# Tuning a nanobody against a rhodanese-related sulfurtransferase

The target is a rhodanese-related sulfurtransferase.

Target sequence: MDGEIGHEELEAILENGTDARVVDIRSPGAYERGHIPGSENVPLQQLVDDIEQFAGAERVVTVCPHGKSSVQAARLIASYEEFSGRAESFGPGLSAWDGPIESGRGEAETAGEGAGAPADEGPDAPF

Starting nanobody sequence: QVQLVESGGGLVQAGGSLRLSCAASGSISDDDINGWYRQAPGKQRELVATIHFEDRTRYADSVKGRFTISRDNAKNTVYLQMNSLKPEDTAVYYCRHIAFIGPDVYDYWGQGTQVTVSS

Co-folded model of the target and the binder:
């Protein structure tokens, strides 16, 4: 992979990056409860099975709760033979993210805001 | 090159249990991604269970509560405990190992082991 990035660089990508994909590797339930606006949900096991979706992508930033599993995801994307872009991991993780949060499947929710790490991060739920 | 050998498959009556093992010829590390997949006749191969960093696990909805993936990195072995087996669990089961070695990533598959669940 092409390394880890911090808050400032991720914020810049979200504001200015036109070809960058921010990929949330958590479970769909965790994603729906709160995620970085503009990010897409590709759970790690789904990312493993559907790696060809990243063919031709110029930049991918993976995110997870603590910046650990997203490293494996970024390394996997970088190893894919049809990927020639930059694959990076958000090192601080969503648990330390101080930027905007959106709920739902990437659409605005009508009720409640404020989402954080999902309560179902148990041993069999992290994806 | 790493080789993966599955064992523990066979014929079992519905409601029974089996434990699959996947022995790796190389080291398994905590950073690696291990999984079990299955393919029934006429169907696409599907994910059954995965285990990765800090032994975090995920299961297909169809097996949650009945199957448990685990690994013993000291023995280079990944397991799938299958309880309350149903005829629809009949398939060839494949283990998968994604190894992170230095800057490189390797994706290995086993040859498969047949699991047959009779009614």
């Amino acid at each position: 992979m092409d390394g880890e990035i911090g808050h400032e660089e991720l914020e810049a990508i979200l504001e200015n990056g036109t070809d960058a994909r921010v990929v949330d590797i958590r479970s769909p339930g965790a994603y729906e409860r709160g995620h970085i606006p503009g990010s897409e949900n590709v759970p790690l096991q789904q990312l493993v099975d559907d790696i060809e979706q990243f063919a031709g992508a110029e930049r991918v930033v993976t995110v997870c709760p603590h910046g650990k599993s997203s490293v494996q995801a970024a390394r996997l994307i970088a190893s894919y033979e049809e990927f020639s872009g930059r694959a990076e991991s958000f090192g601080p993780g969503l648990s330390a993210w101080d930027g905007p949060i959106e709920s739902g499947r990437g659409e605005a929710e009508t009720a409640g805001e404020g989402a954080g790490a999902p309560a179902d991060e148990g041993p069999d739920a992290p994806f | 090159q790493v080789q993966l050998v599955e064992s523990g498959g066979g014929l079992v009556q519905a409601g029974g249990s089996l434990r699959l093992s996947c022995a790796a010829s190389g080291s398994i590390s905590d950073d690696d991604i291990n999984g079990w997949y299955r393919q029934a006749p006429g169907k696409q191969r599907e994910l059954v269970a995965t285990i990765h960093f800090e032994d975090r696990t995920r299961y297909a909805d169809s097996v949650k509560g009945r199957f448990t993936i685990s690994r013993d990195n000291a023995k280079n072995t990944v397991y799938l405990q299958m309880n309350s087996l149903k005829p629809e669990d009949t398939a060839v089961y494949y283990c998968r190992h994604i190894a992170f070695i230095g800057p490189d990533v390797y994706d290995y598959w086993g040859q498969g082991t047949q699991v047959t669940v009779s009614s």

Every structure and binding effect described here is computed rather than measured.

## 1. I33Q and R96F

What happens when the nanobody takes I33Q in CDR1 together with R96F in CDR3?

Result: Computed binding drops sharply, and the starting design remains the parent. There, I33 grazes target L44, V48 and Q72, while R96 forms a salt bridge with target D49. The variant cannot be placed reliably on the target. Phenylalanine cannot keep the salt bridge, but either change could be responsible.

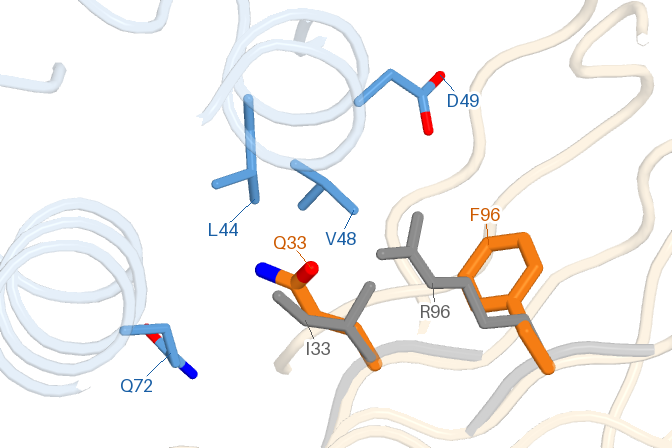
I33Q and R96F are laid onto the parent's pose near target L44, V48, D49 and Q72, with old side chains gray, new ones orange and target residues blue. Throughout, dashed lines are the polar contacts of just the one model drawn; the discussion ignores those that don't recur across predictions.

## 2. H52I

How does H52I, an aliphatic side chain in place of a polar ring in CDR2, fare?

Result: The modelled interaction gets stronger, and H52I is carried forward. Histidine rests against target L44 and hydrogen-bonds to target S69, whereas isoleucine lies against target L44 and Q45. The pose shifts, bringing binder T50 against target Q45 and moving binder F53 from target K68 to S69. A hydrophobic fit beside the leucine may be worth more than the hydrogen bond.

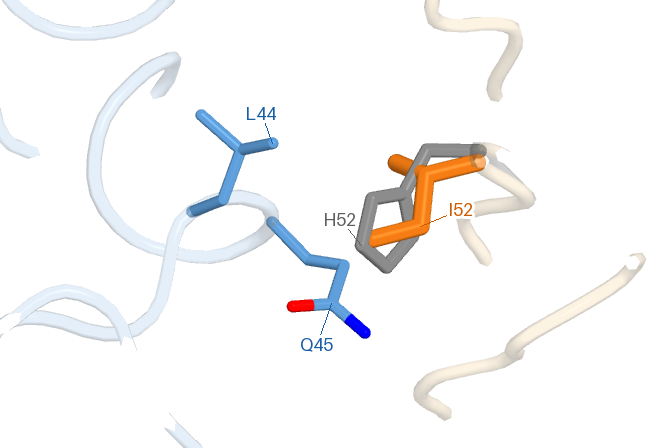
H52I is shown with target L44 and Q45, the old binder laid onto the new pose.

## 3. I33G

What does removing a CDR1 side chain through I33G do?

Result: Predicted binding is much weaker, so the parent stays. Its I33 sits against target V48, while the glycine variant has no dependable binding geometry. The isoleucine probably fills space at the interface, steadies its loop, or both.

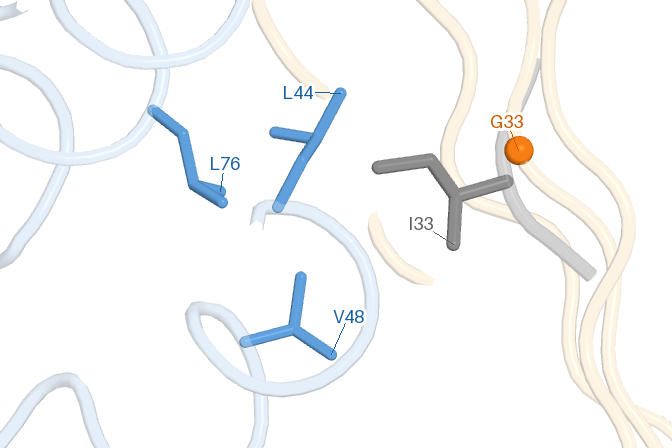
I33G is shown with target L44, V48 and L76.

## 4. R56Y and R58I

What follows when two CDR2 arginines are replaced, through R56Y and R58I?

Result: Computed binding goes up, and both changes join the parent. R56 has no consistent partner, but Y56 lies against target G122 and P123 and hydrogen-bonds to target D120 and the G122 backbone. I58 keeps the arginine's contact with target Q45.

As the pose shifts, binder Y37 gains a hydrogen bond to target Q45, binder F53 leaves target S69, and binder I98 leaves target V48. Engaging the target's C-terminal tail is a plausible benefit, though neither change is tested alone.

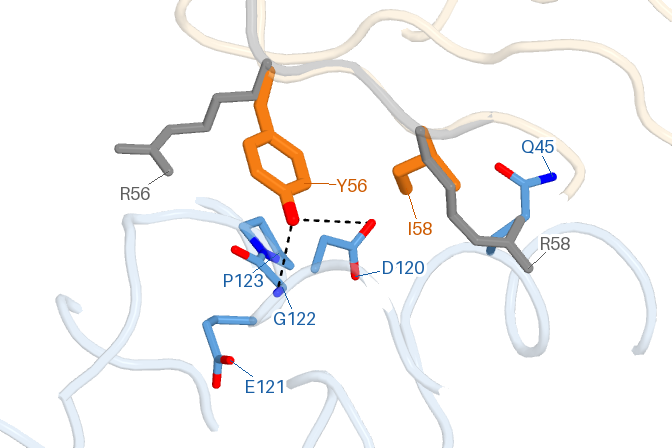
R56Y and R58I are shown with target Q45, D120, E121, G122 and P123, the old binder laid onto the new pose.

## 5. F53I and I98E

How does the design respond to F53I in CDR2 plus I98E in CDR3?

Result: The predicted effect is strongly negative, and neither change is kept. In the parent, F53 contacts target K68 and I98 contacts target L76; the variant yields no trustworthy pose. A carboxylate beside a leucine could be costly, but its effect cannot be separated from that of F53I.

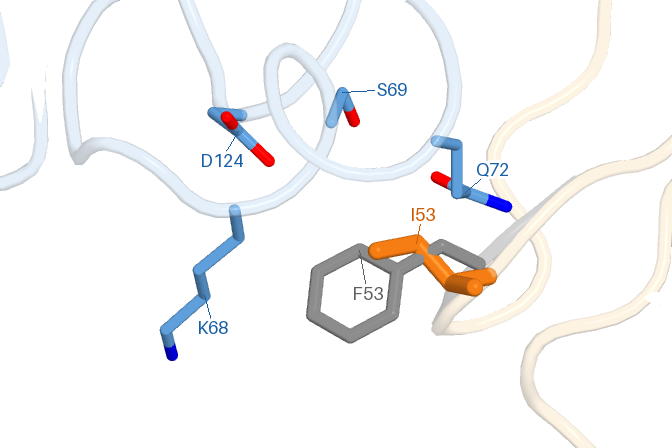
F53I is laid onto the parent's pose near target K68, S69, Q72 and D124.

## 6. T50Y

What does T50Y, which puts a large aromatic ring into CDR2, do?

Result: The modelled interaction gets far weaker, and T50 stays. Threonine hydrogen-bonds to target Q45, whereas tyrosine presses against target Q45 and V48 without that bond. Binder I98 regains target V48, but binder Y37 also loses its hydrogen bond to target Q45. Extra packing apparently cannot replace these polar links.

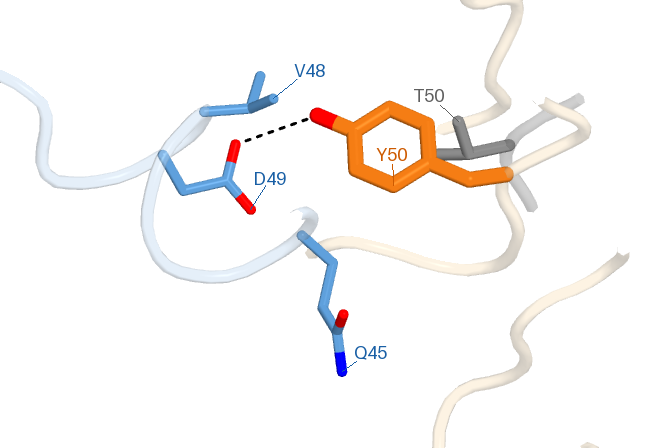
T50Y is shown with target Q45, V48 and D49.

## 7. I33G and I52L

What if I33G in CDR1 comes paired with I52L in CDR2?

Result: Computed binding goes down, leaving the parent unchanged. Glycine gives up the light contacts of I33 with target V48, Q72 and L76. I52 touches target L44 and P123, while L52 touches target L44, Q45 and V48.

Binder F53 picks up target L44 and S69, and binder E54 meets target K68, but the backbone of binder D31 loses its hydrogen bond to target Q72. The new contacts may explain why the loss is milder than with I33G alone, although the parent also differs.

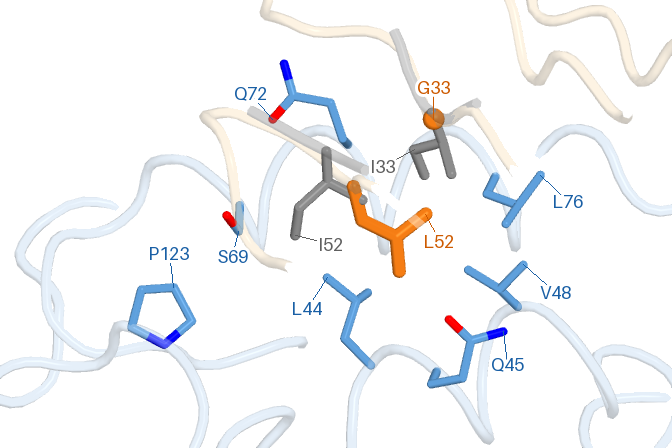
I52L and I33G are shown with target L44, Q45, V48, S69, Q72, L76 and P123.

## 8. D55G

What comes of removing a negative charge from CDR2 with D55G?

Result: Predicted binding is essentially unchanged, and the parent keeps D55. Neither aspartate nor glycine makes lasting contact with the target here, which fits the neutral outcome.

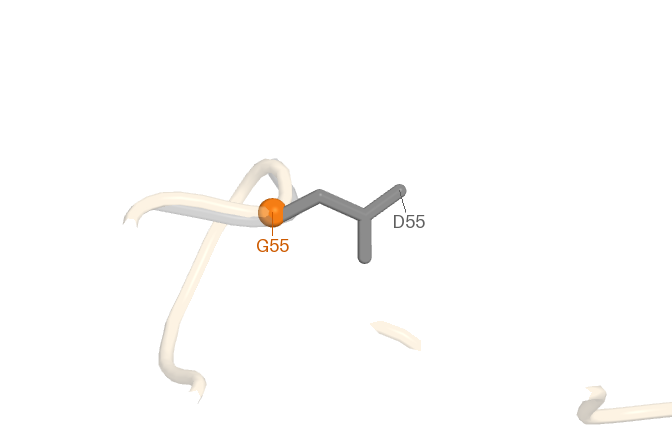
D55G is shown with no target residue near enough to draw.

## 9. F53N

How does F53N, a small amide in place of a CDR2 ring, fare?

Result: The predicted effect is positive, and this variant becomes the parent. Phenylalanine leans on target K68, whereas asparagine hydrogen-bonds to target S69 and Q72. This polar stretch of helix seems to suit a compact side chain better than a bulky hydrophobic one.

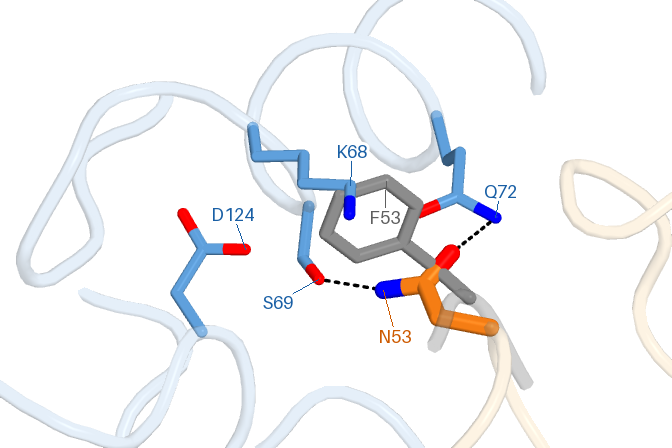
F53N is shown with target K68, S69, Q72 and D124.

## 10. I33Y and I98V

What happens when I33Y enlarges a CDR1 side chain and I98V trims one in CDR3?

Result: Computed binding falls steeply, so both isoleucines stay. I33 brushes target V48, Q72 and L76, while Y33 settles against V48. I98 rests on target L76, while V98 only skims target V48 and L76.

Binder V105 gains target L76, but hydrogen bonds vanish between binder D31 and target Q72, and between binder Y37 and T50 and target Q45. The larger ring may crowd its neighbors, or the shorter valine may loosen the fit.

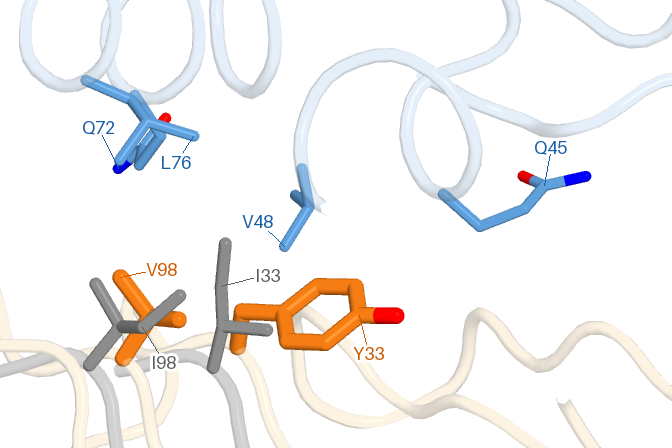
I33Y and I98V are shown with target Q45, V48, Q72 and L76.

## 11. T50Y

How does T50Y behave now that CDR2 also carries N53?

Result: Predicted binding is again much weaker, and the change is dropped. Tyrosine contacts target Q45 and V48, but the hydrogen bonds from binder T50 and Y37 to target Q45 disappear. A new contact between binder Y56 and target F127 does not appear to compensate.

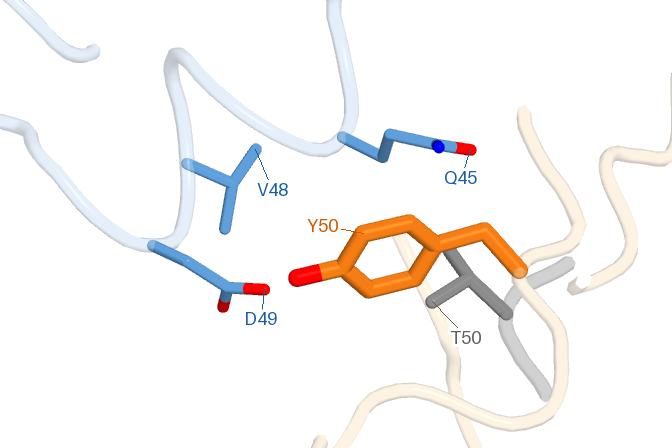
T50Y is shown beside target Q45, V48 and D49.

## 12. P103R

What is the effect of P103R, which adds a positive charge to CDR3?

Result: The modelled interaction gets weaker, and P103 stays. Both residues make only glancing contact with target R75, so the contacts do not explain the loss. Repulsion between the arginines or a floppier loop could contribute.

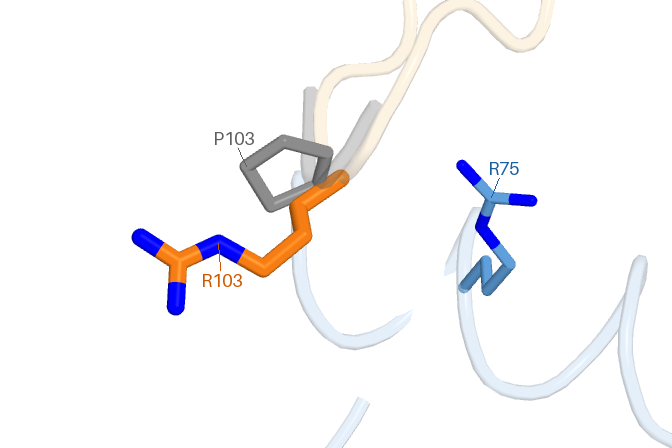
P103R is shown with target R75.

## 13. Y56K

What does exchanging a CDR2 ring for a flexible, charged chain through Y56K do?

Result: Computed binding goes down a long way, so the parent keeps Y56. Tyrosine lies against target G122 and P123, while lysine contacts target D124 and forms a salt bridge with it. A charge pair that competes with water may be worth less than a broad ring against the tail.

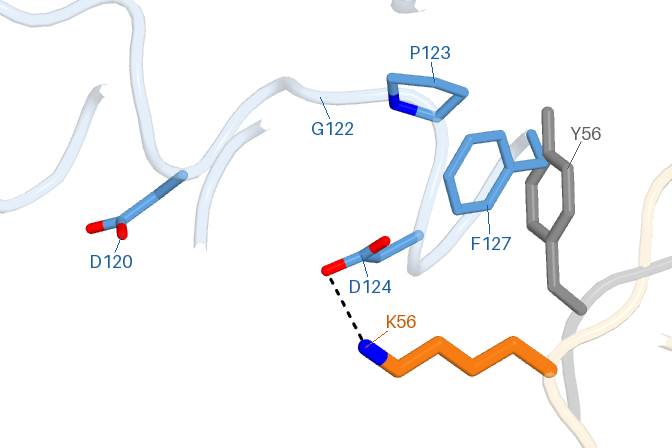
Y56K is shown with target D120, G122, P123, D124 and F127.

## 14. T50V

What about T50V in CDR2, which swaps a hydroxyl for a methyl group?

Result: The predicted effect is large and negative, and T50 is retained. Threonine nestles against target Q45 and hydrogen-bonds to it, while valine hardly reaches it. Binder Y37 loses its bond to that glutamine too, although binder Y56 gains target F127. Because valine is close to threonine in size, the hydroxyl looks like the important feature; tyrosine presumably holds its own too far out.

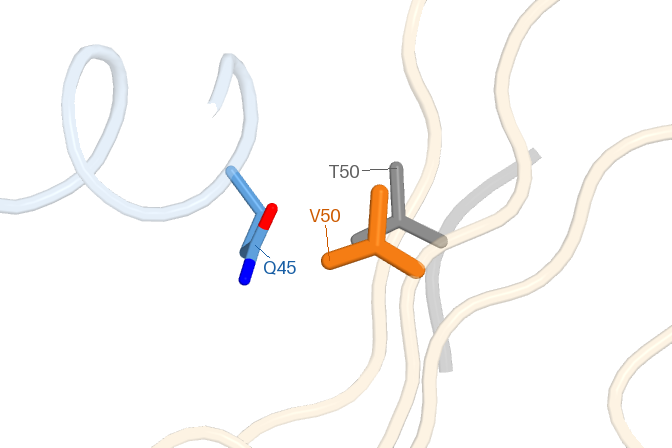
T50V is shown with target Q45.

## 15. F100I and P103Y

How does CDR3 respond to F100I combined with P103Y?

Result: Predicted binding is far weaker, and the parent stands. Its F100 spans target Q72, R75 and L76, while its P103 just grazes R75. The variant's placement is too uncertain to read contacts from. Losing the ring across the helix could matter, as could losing the proline's stiffness.

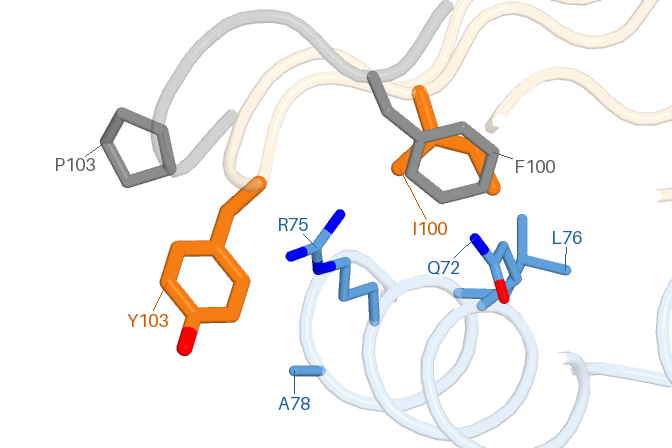
F100I and P103Y are shown with target Q72, R75, L76 and A78.

## 16. D31Q and V105F

What follows from D31Q in CDR1 together with V105F in CDR3?

Result: The modelled interaction weakens greatly, and both changes are discarded. In the parent, the D31 backbone hydrogen-bonds to target Q72, and V105 fits against target R75 and S79. No reliable pose emerges for the variant. Glutamine could in principle keep a backbone bond, which hints at crowding by phenylalanine, but the cause is unresolved.

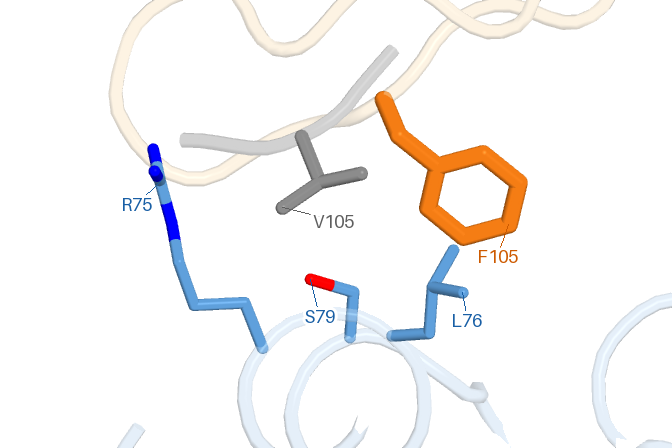
V105F is shown with target R75, L76 and S79.

## 17. N53P and D55G

What happens when CDR2 takes both N53P and D55G?

Result: Computed binding goes up, and both changes are carried forward. Proline gives up asparagine's hydrogen bonds to target S69 and Q72 and touches them only lightly, while binder position 55 still has no steady partner. However, binder I52 gains target F127, and binder E54 now rests against target H66 and hydrogen-bonds to it.

Proline and glycine may reshape the turn so that its neighbors fit better. D55G alone is neutral in an earlier parent, which points to the proline or to the combination.

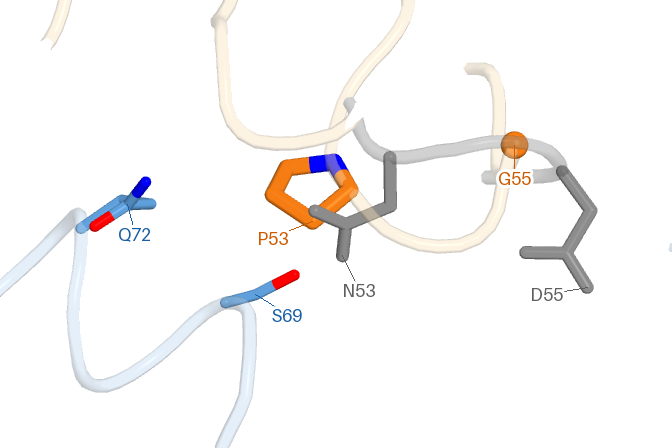
N53P and D55G are shown with target S69 and Q72, the old binder laid onto the new pose.

## 18. P53L and V105L

How do two leucines fare, with P53L in CDR2 and V105L in CDR3?

Result: The predicted effect is heavily negative, and neither change is kept. L53 reaches target K68, where proline skims target S69 and Q72. L105 contacts target L76 and S79 instead of R75 and S79.

Binder E54 trades target H66 for a salt bridge with target K68, and binder D104 loses its backbone hydrogen bond to target R75. Both loops seem disturbed, so either change may carry the cost.

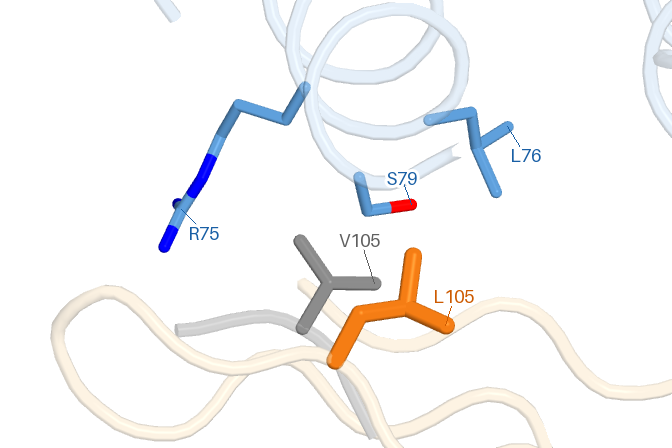
V105L is shown with target R75, L76 and S79.

## What this target wants from a binder

The best design is variant 17, which differs from the start by H52I, F53P, D55G, R56Y and R58I, all in CDR2. Its predicted binding is far stronger than the starting design's, and its interface is modelled with confidence.

Final sequence: QVQLVESGGGLVQAGGSLRLSCAASGSISDDDINGWYRQAPGKQRELVATIIPEGYTIYADSVKGRFTISRDNAKNTVYLQMNSLKPEDTAVYYCRHIAFIGPDVYDYWGQGTQVTVSS

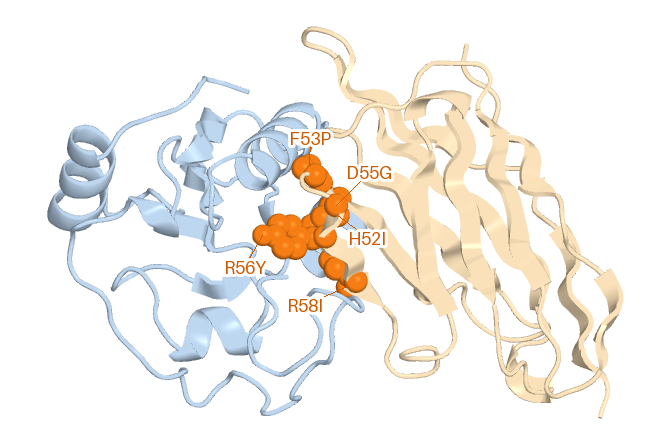
The whole final complex is shown with the target pale blue, the binder pale orange and the side chains that differ from the start as orange spheres.

Around target Q45 and D49, the predictions favor precisely placed polar groups. Binder T50 hydrogen-bonds to the glutamine, binder R96 pairs with the aspartate, and binder framework residue Y37 bonds to both. Aliphatic side chains surround them, with binder L47 and I58 at target Q45, binder I52 at target L44, and binder I33 near target V48.

In CDR2, they favor a compact residue at 53, a turn that lets E54 reach target H66, and tyrosine at 56 against the target's tail. That ring's partners vary between models, ending at target P126 and F127.

Along the target helix from Q72 to S79, they favor keeping the binder's hydrophobic I98, F100 and V105, along with backbone hydrogen bonds from binder D31, G102 and D104. Binder positions 31, 96, 98, 100 and 105 are changed only in pairs, so their individual requirements are less certain.

In the binder, the predictions argue against glycine at 33, tyrosine or valine at 50, lysine at 56 and arginine at 103. They also disfavor extra packing that comes at the expense of the hydrogen bonds to target Q45.